Interviewer: The target is PurS, a subunit of phosphoribosylformylglycinamidine synthase from a Dadabacteria bacterium: MKQFSVKIEVKLKPVVLDPQGKAVLNALSGLGFSGVSDARVGKIVELTMEGASADEVGRKADEMCRKLLSNPVIEDSSVEITEK

The starting nanobody is: DVQLVESGGGLVQAGGSLRVSCAASGRTSILARYGWFRQAPGKEREFVAAINRYTDSTYYADSVKGRFTISRDSAKNTVYLQMNSLKPEDTAVYYCAADGRYHVSNYDPESLYNYWGQGTQVTVSS

The predicted pose of the binder on its target:
Amino acid sequence: MKQFSVKIEVKLKPVVLDPQGKAVLNALSGLGFSGVSDARVGKIVELTMEGASADEVGRKADEMCRKLLSNPVIEDSSVEITEK
Amino acid sequence: DVQLVESGGGLVQAGGSLRVSCAASGRTSILARYGWFRQAPGKEREFVAAINRYTDSTYYADSVKGRFTISRDSAKNTVYLQMNSLKPEDTAVYYCAADGRYHVSNYDPESLYNYWGQGTQVTVSS
């Protein structure tokens, strides 16, 4: 069995309003930072997975995203797999 | 390093078919996603089709659904775009692209691709 580092980034789709990003943008302005025109907030999920191959791990990671880690209606998930 | 080289472009009459190929070389084991984009003269580059290396899931721009098929041959490190029922509006330079990450949802802007080929010209005459 091999070990894999799996990095998953979950972000709202560009057309979806990001209230947390808006809150961050407003707070930055209130603290005196200028030159910031937009802010968007996402999450990163990092997994250590065991598997026979990167292909097996990749299929499992895709399923995890669809079932739990993201809402595919409003979010984009990207997955990067690196063998340890 | 990763290199992508397109081939198979040319001149074809409307209603015809053409297959373009993308040969990947170098550190291809890191690639998780392949895509095809196209750019007509005076227009922005637009998404055409993509394939996930791990799941073999494919997805297509609405303008090409039912006419184009993306596929891959892992033994040859080659990705294909079979273009059928070609129209004059399909005339463009077709670019192969790839990245070490894949998207779970059908969202694939060109900004998410780190590796690009030089392009191959496809011209569809009326």

How does it sit?

Designer: Against a helix and neighbouring strand of the target. All structures and outcomes here are computed predictions, not measurements, and numbering runs sequentially along each chain.

In the binder's CDR2, R53 forms a salt bridge with target D55, Y54 lies against A54, D55, G58 and I81, and T55 meets R59 and D62. In CDR3, Y102 and V104 pair backbones with target strand residues V79 and S77 while also touching the helix. Binder R101 rests on V79 and E80, and S105 hydrogen-bonds to D76.

Interviewer: The first step makes I30R in CDR1 and G100K in CDR3. What happens?

Designer: The result is a better predicted binder, and both mutations carry forward. Position 30 has no lasting target contact either way, and K100, like the glycine, only grazes target V79 and E80. A positive charge near E80 may help, but the contacts don't settle it.

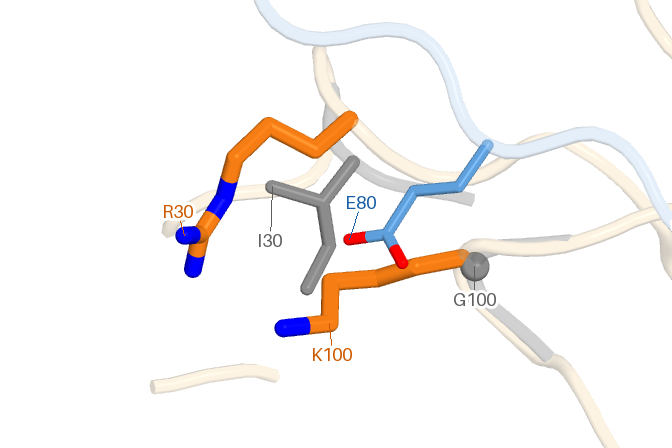
G100K and I30R with target E80, showing old side chains in gray, new ones in orange and target residues in blue. Dashes in these pictures mark polar contacts in a single prediction; the text follows the consensus of the predictions, so the two can differ.

Interviewer: What about R53H in CDR2 with Y107P in CDR3?

Designer: That is a poorer predicted binder than the best design so far, so it is dropped. The salt bridge to target D55 becomes a hydrogen bond from histidine, which is usually uncharged. Proline loses the tyrosine's faint touch on target D76, and binder S105 stops bonding there too. Either mutation could be responsible.

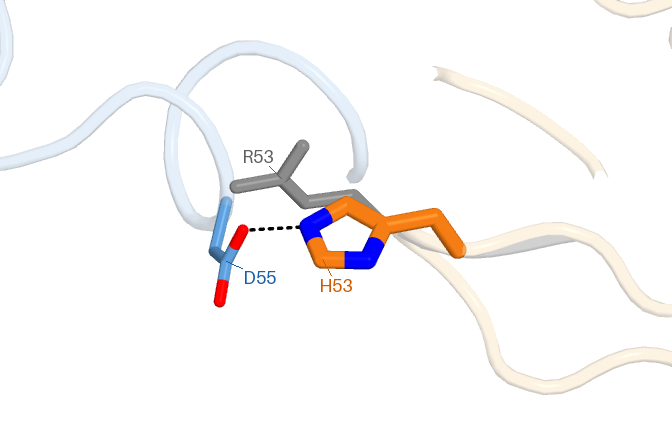
R53H beside target D55.

Interviewer: And Y54D, R101L and Y102T together?

Designer: They are predicted to be highly damaging, and no reliable pose emerges. Y102 had hydrogen-bonded to the backbone of target G58 and D62, a reach threonine probably lacks. Aspartate replaces a ring with negative charge near target D55, and leucine removes positive charge near E80.

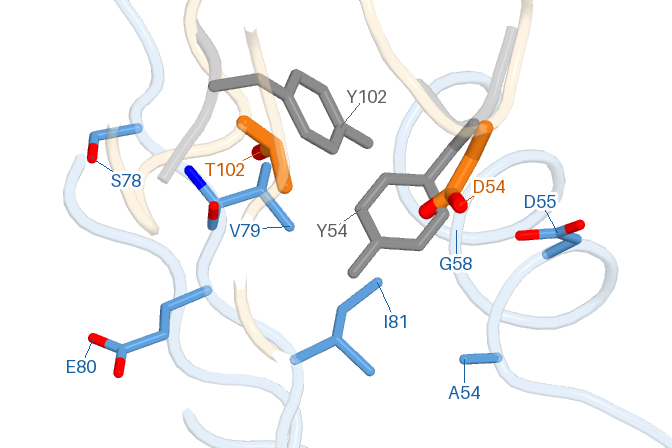
Y102T and Y54D laid onto the earlier pose, with target A54, D55, G58, V79 and I81.

Interviewer: How do R53P and S105K fare?

Designer: Expect a much weaker binder, without a trustworthy pose. The original residues held target D55 and D76. Proline cannot form a salt bridge and constrains the loop, while lysine may be too long for the serine's place.

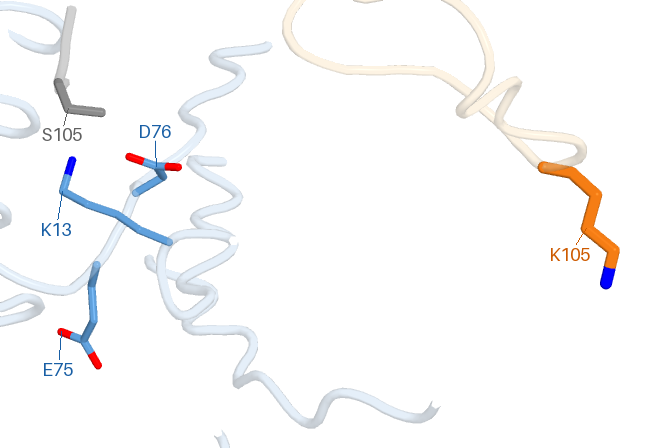
S105K laid onto the earlier pose, with target K13, E75 and D76.

Interviewer: Next come D56G in CDR2 and N114S in CDR3.

Designer: These are predicted to be advantageous and join the best design so far. Neither position steadily touches the target, before or after, but binder K100 now rests against target E80. Removing a negative charge may suit this acidic site, though any effect seems indirect.

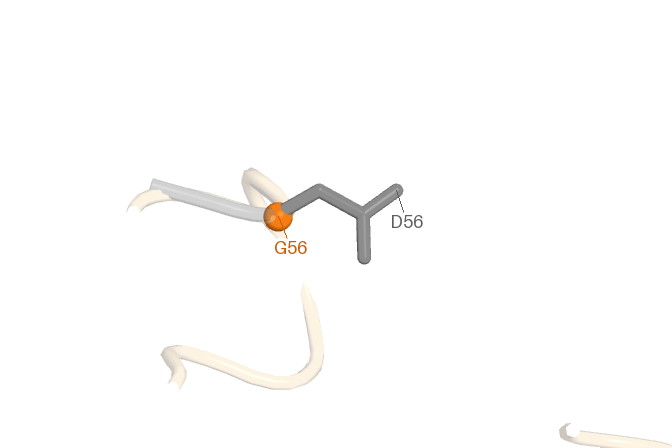
D56G, with no target residue close enough to draw.

Interviewer: What of R33E in CDR1, with V104L and E110A in CDR3?

Designer: This is expected to be a stronger binder, and all three stay. The contacts don't explain why. Positions 33 and 110 make no steady contact, and L104 keeps the backbone pairing with target S77 but loses valine's contacts with C65 and R66. Binder R101 gains target S78, while K100 lets go of E80 and S105 of D76.

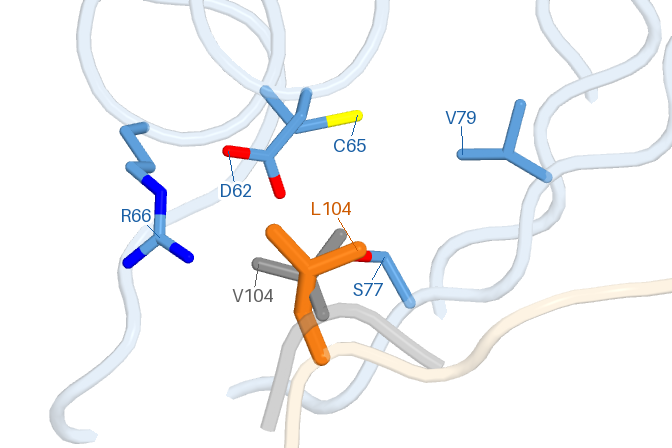
V104L with target C65, R66 and S77.

Interviewer: Suppose CDR3 takes R101G, Y102I and H103N.

Designer: That gives a far poorer predicted binder, which cannot be placed with confidence. The original trio covered target S78, V79 and E80, with Y102 also bonding to the helix. Glycine probably loosens this stretch, and isoleucine has no hydroxyl to offer.

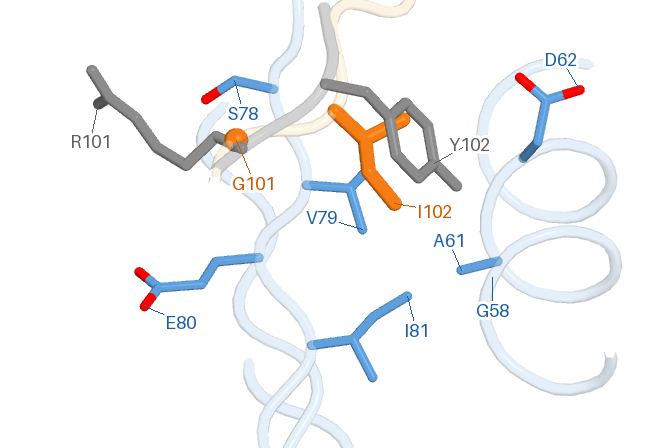
Y102I and R101G laid onto the earlier pose, with target G58, D62, S78, V79 and E80.

Interviewer: And K100R, R101I and L104V?

Designer: The combination is predicted to be very damaging. R100 only brushes the target, as lysine did, and V104 regains target C65 and R66. I101 touches E80 but loses S78 and V79. Since valine served at 104 earlier, I suspect the shorter, uncharged residue at 101, though nothing isolates it.

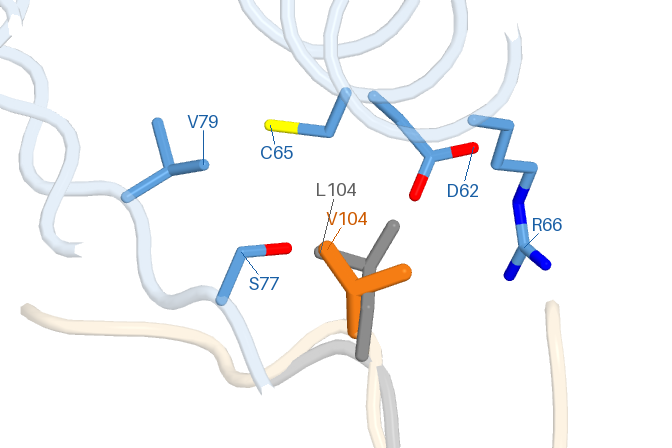
L104V with target C65, R66 and S77.

Interviewer: What if the step is R101T with L104T?

Designer: A much weaker binder is expected. T101 keeps target S78 and V79 but not E80, and binder Y102 no longer presses against target D62. T104 adds a hydrogen bond to the backbone of target S77, which evidently isn't enough to compensate.

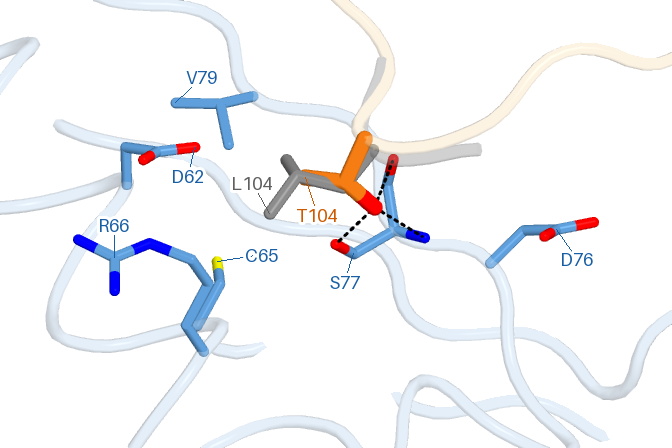
L104T with target D62, C65, R66 and S77.

Interviewer: Back in CDR2, what do R53W and Y54L do?

Designer: They make a far poorer predicted binder. Tryptophan loses the salt bridge to target D55, and leucine only skims A54, D55 and I81, where tyrosine lay snugly. The pose shifts, and binder T55 and Y102 lose contacts with target D62, suggesting that this pair helps position both loops.

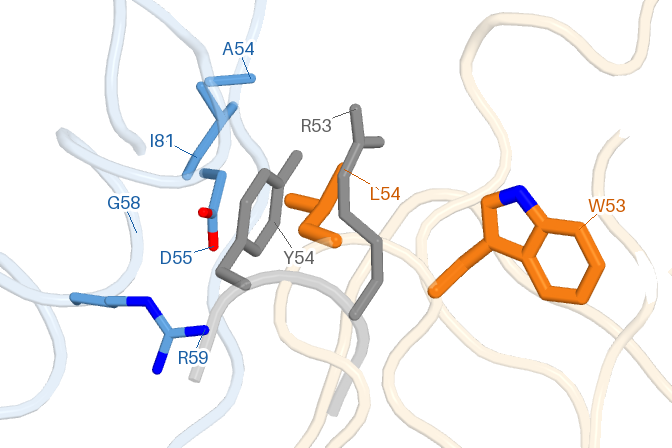
Y54L and R53W with target A54, D55, G58 and I81.

Interviewer: How about R53N with T55R?

Designer: The pair is predicted to be damaging. Asparagine loses target D55, while binder R55 keeps R59 and gains a salt bridge to D62. Binder Y102 trades its bond to the D62 backbone for one to the side chain, and Y54 leaves target G58. A salt bridge here apparently doesn't replace the original arrangement.

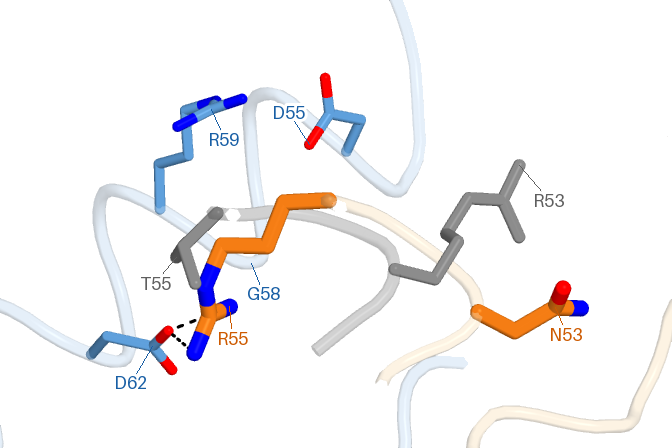
T55R and R53N with target D55, R59 and D62.

Interviewer: Then Y54F and L104W?

Designer: Together they are expected to bind much more weakly. Phenylalanine keeps the tyrosine's contacts, and tryptophan adds packing on target D62, C65, R66 and S77, plus a hydrogen bond to D62. But binder Y102 loses its hold on D62. The large ring may crowd it out, though the missing hydroxyl at 54 could also matter.

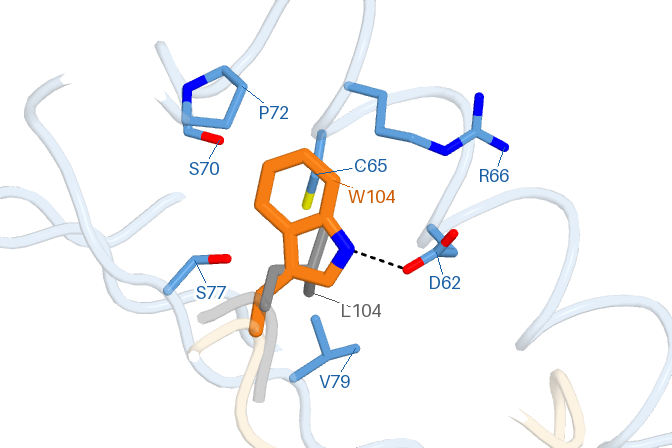
L104W with target D62, C65, R66 and S77.

Interviewer: What follows from A32G in CDR1, with P109L and L112N in CDR3?

Designer: A better predicted binder, which becomes the best design so far. None of these positions holds a target contact, old or new. However, binder K100 gains packing and a salt bridge with target E80, and L104 reaches C65. The loops may be settling differently, but no single mutation can take the credit.

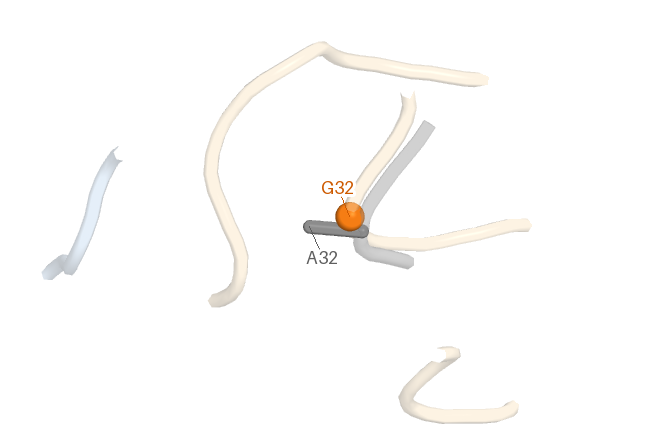
A32G, with no target residue near enough to show.

Interviewer: Now take Y54I, K100Q and R101Y.

Designer: These are predicted to be severely damaging, leaving no dependable pose. Glutamine cannot keep the salt bridge to target E80, and tyrosine removes the neighbouring positive charge over S78 and V79. Branched isoleucine may also fit poorly where a flat ring covered target A54, G58 and I81.

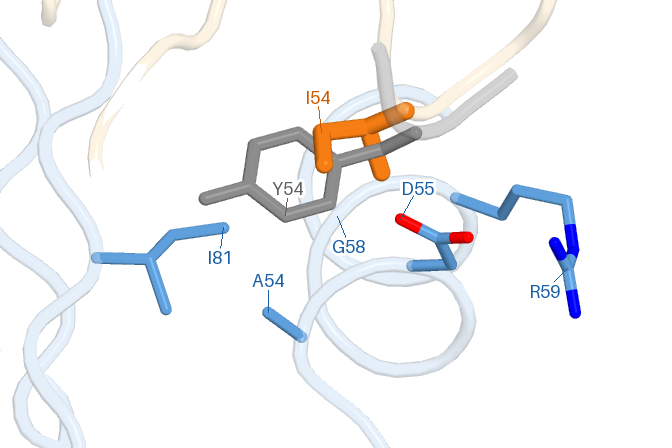
Y54I with target A54, G58 and I81.

Interviewer: And H103R with S111E, both in CDR3?

Designer: They are predicted to be tolerated, with about the same outcome, so the best design so far stands. Arginine rests on target S78 as histidine did, and position 111 stays out of contact. Binder N106 loses its packing on target D76 at no evident net cost.

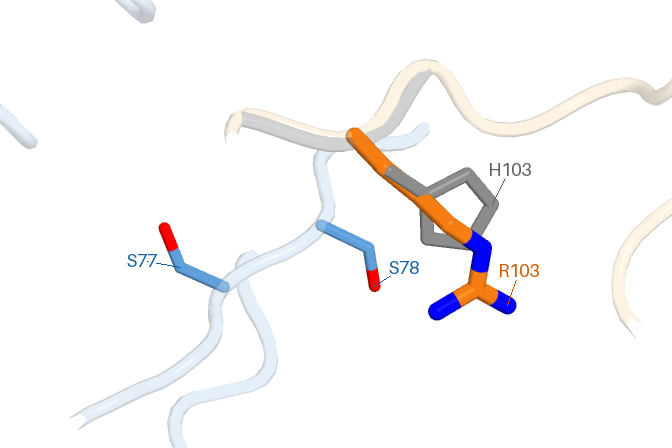
H103R with target S77 and S78.

Interviewer: What about Y54F paired with L104Y?

Designer: This is a much poorer predicted binder. F54 keeps the tyrosine's contacts and adds target D55. Y104 hydrogen-bonds to target D62, while binder Y102 loses its bonds to the backbone of G58 and D62. That resembles the tryptophan case and suggests crowding, but both variants carry Y54F, so its share is unknown.

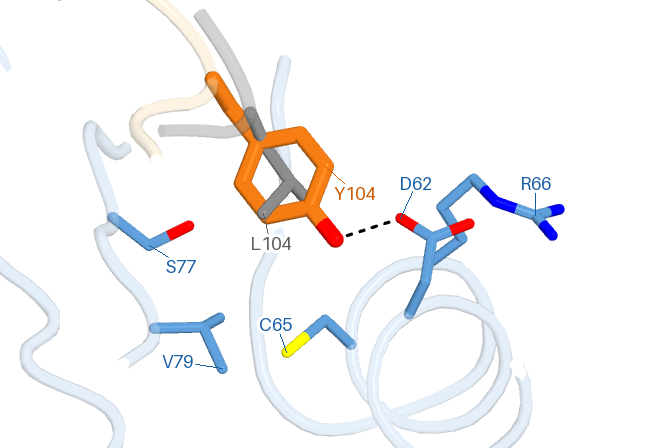
L104Y with target D62, C65, R66 and S77.

Interviewer: How do R53H, Y102M and L104Q compare?

Designer: They are expected to give a far weaker binder. Histidine again reduces the salt bridge with target D55 to a hydrogen bond. Methionine keeps the packing and strand pairing but cannot make tyrosine's bonds to the helix backbone. Glutamine bonds to target D62 yet gives up leucine's packing on C65 and R66.

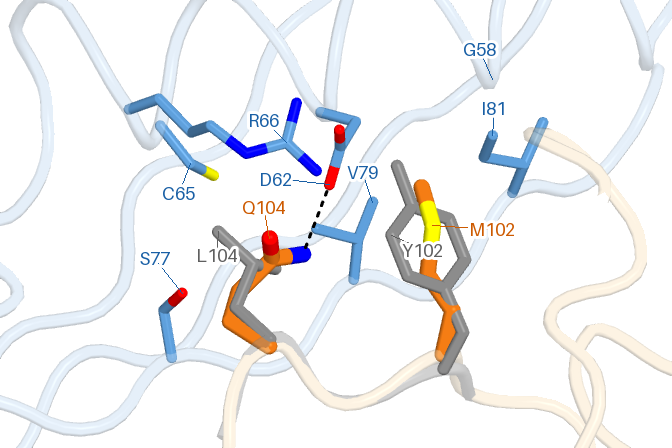
Y102M and L104Q with target G58, D62, C65, R66 and V79.

Interviewer: And Y54R, L104N and S105Y?

Designer: The prediction is a much weaker binder, even though R54 keeps the ring's contacts and adds a salt bridge to target D55. N104 gains a hydrogen bond to target S77 but leaves C65 and R66. Y105 leans on target P72 and D76 in place of serine's hydrogen bond. Those losses may outweigh the gains.

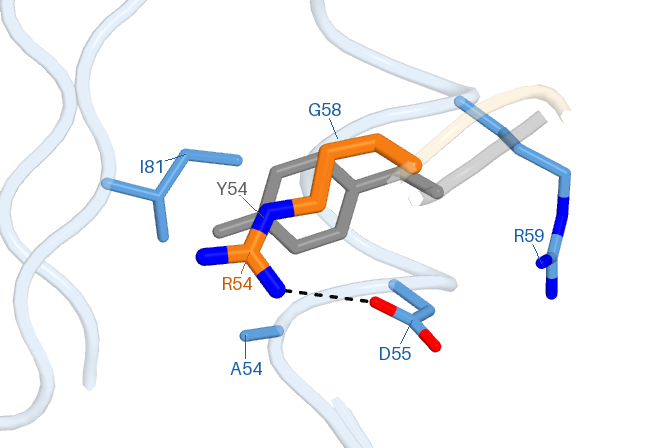
Y54R with target A54, D55, G58 and I81.

Interviewer: Which design is best overall?

Designer: The one carrying I30R, A32G, R33E, D56G, G100K, V104L, P109L, E110A, L112N and N114S. It is a far better predicted binder than the start, with a confidently modelled interface: DVQLVESGGGLVQAGGSLRVSCAASGRTSRLGEYGWFRQAPGKEREFVAAINRYTGSTYYADSVKGRFTISRDSAKNTVYLQMNSLKPEDTAVYYCAADKRYHLSNYDLASNYSYWGQGTQVTVSS

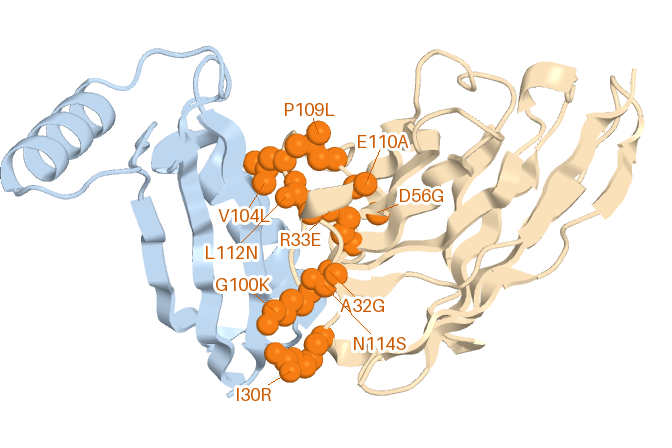
The final complex, with the target pale blue, the binder pale orange and side chains that differ from the start as orange spheres.

Interviewer: So what does this target want from a binder?

Designer: The predictions favor a CDR3 that pairs with the target strand at S77 and V79, with binder Y102 reaching across to the helix backbone. They favor positive charges at binder 53 and 100, facing target D55 and E80, and a long arginine at 101 along the strand. Binder 54 suits tyrosine, 104 a moderate hydrophobic side chain against target C65 and R66, and 105 a small hydrogen-bonding one for D76. Position 103 appears more permissive.

They disfavor replacing R53, Y54, R101 or Y102, and putting aromatic or polar residues at 104, although those mutations always came with others. Extra contacts did not help when established ones were lost. The predicted gains came from keeping that core and mostly changing loop positions that don't touch the target.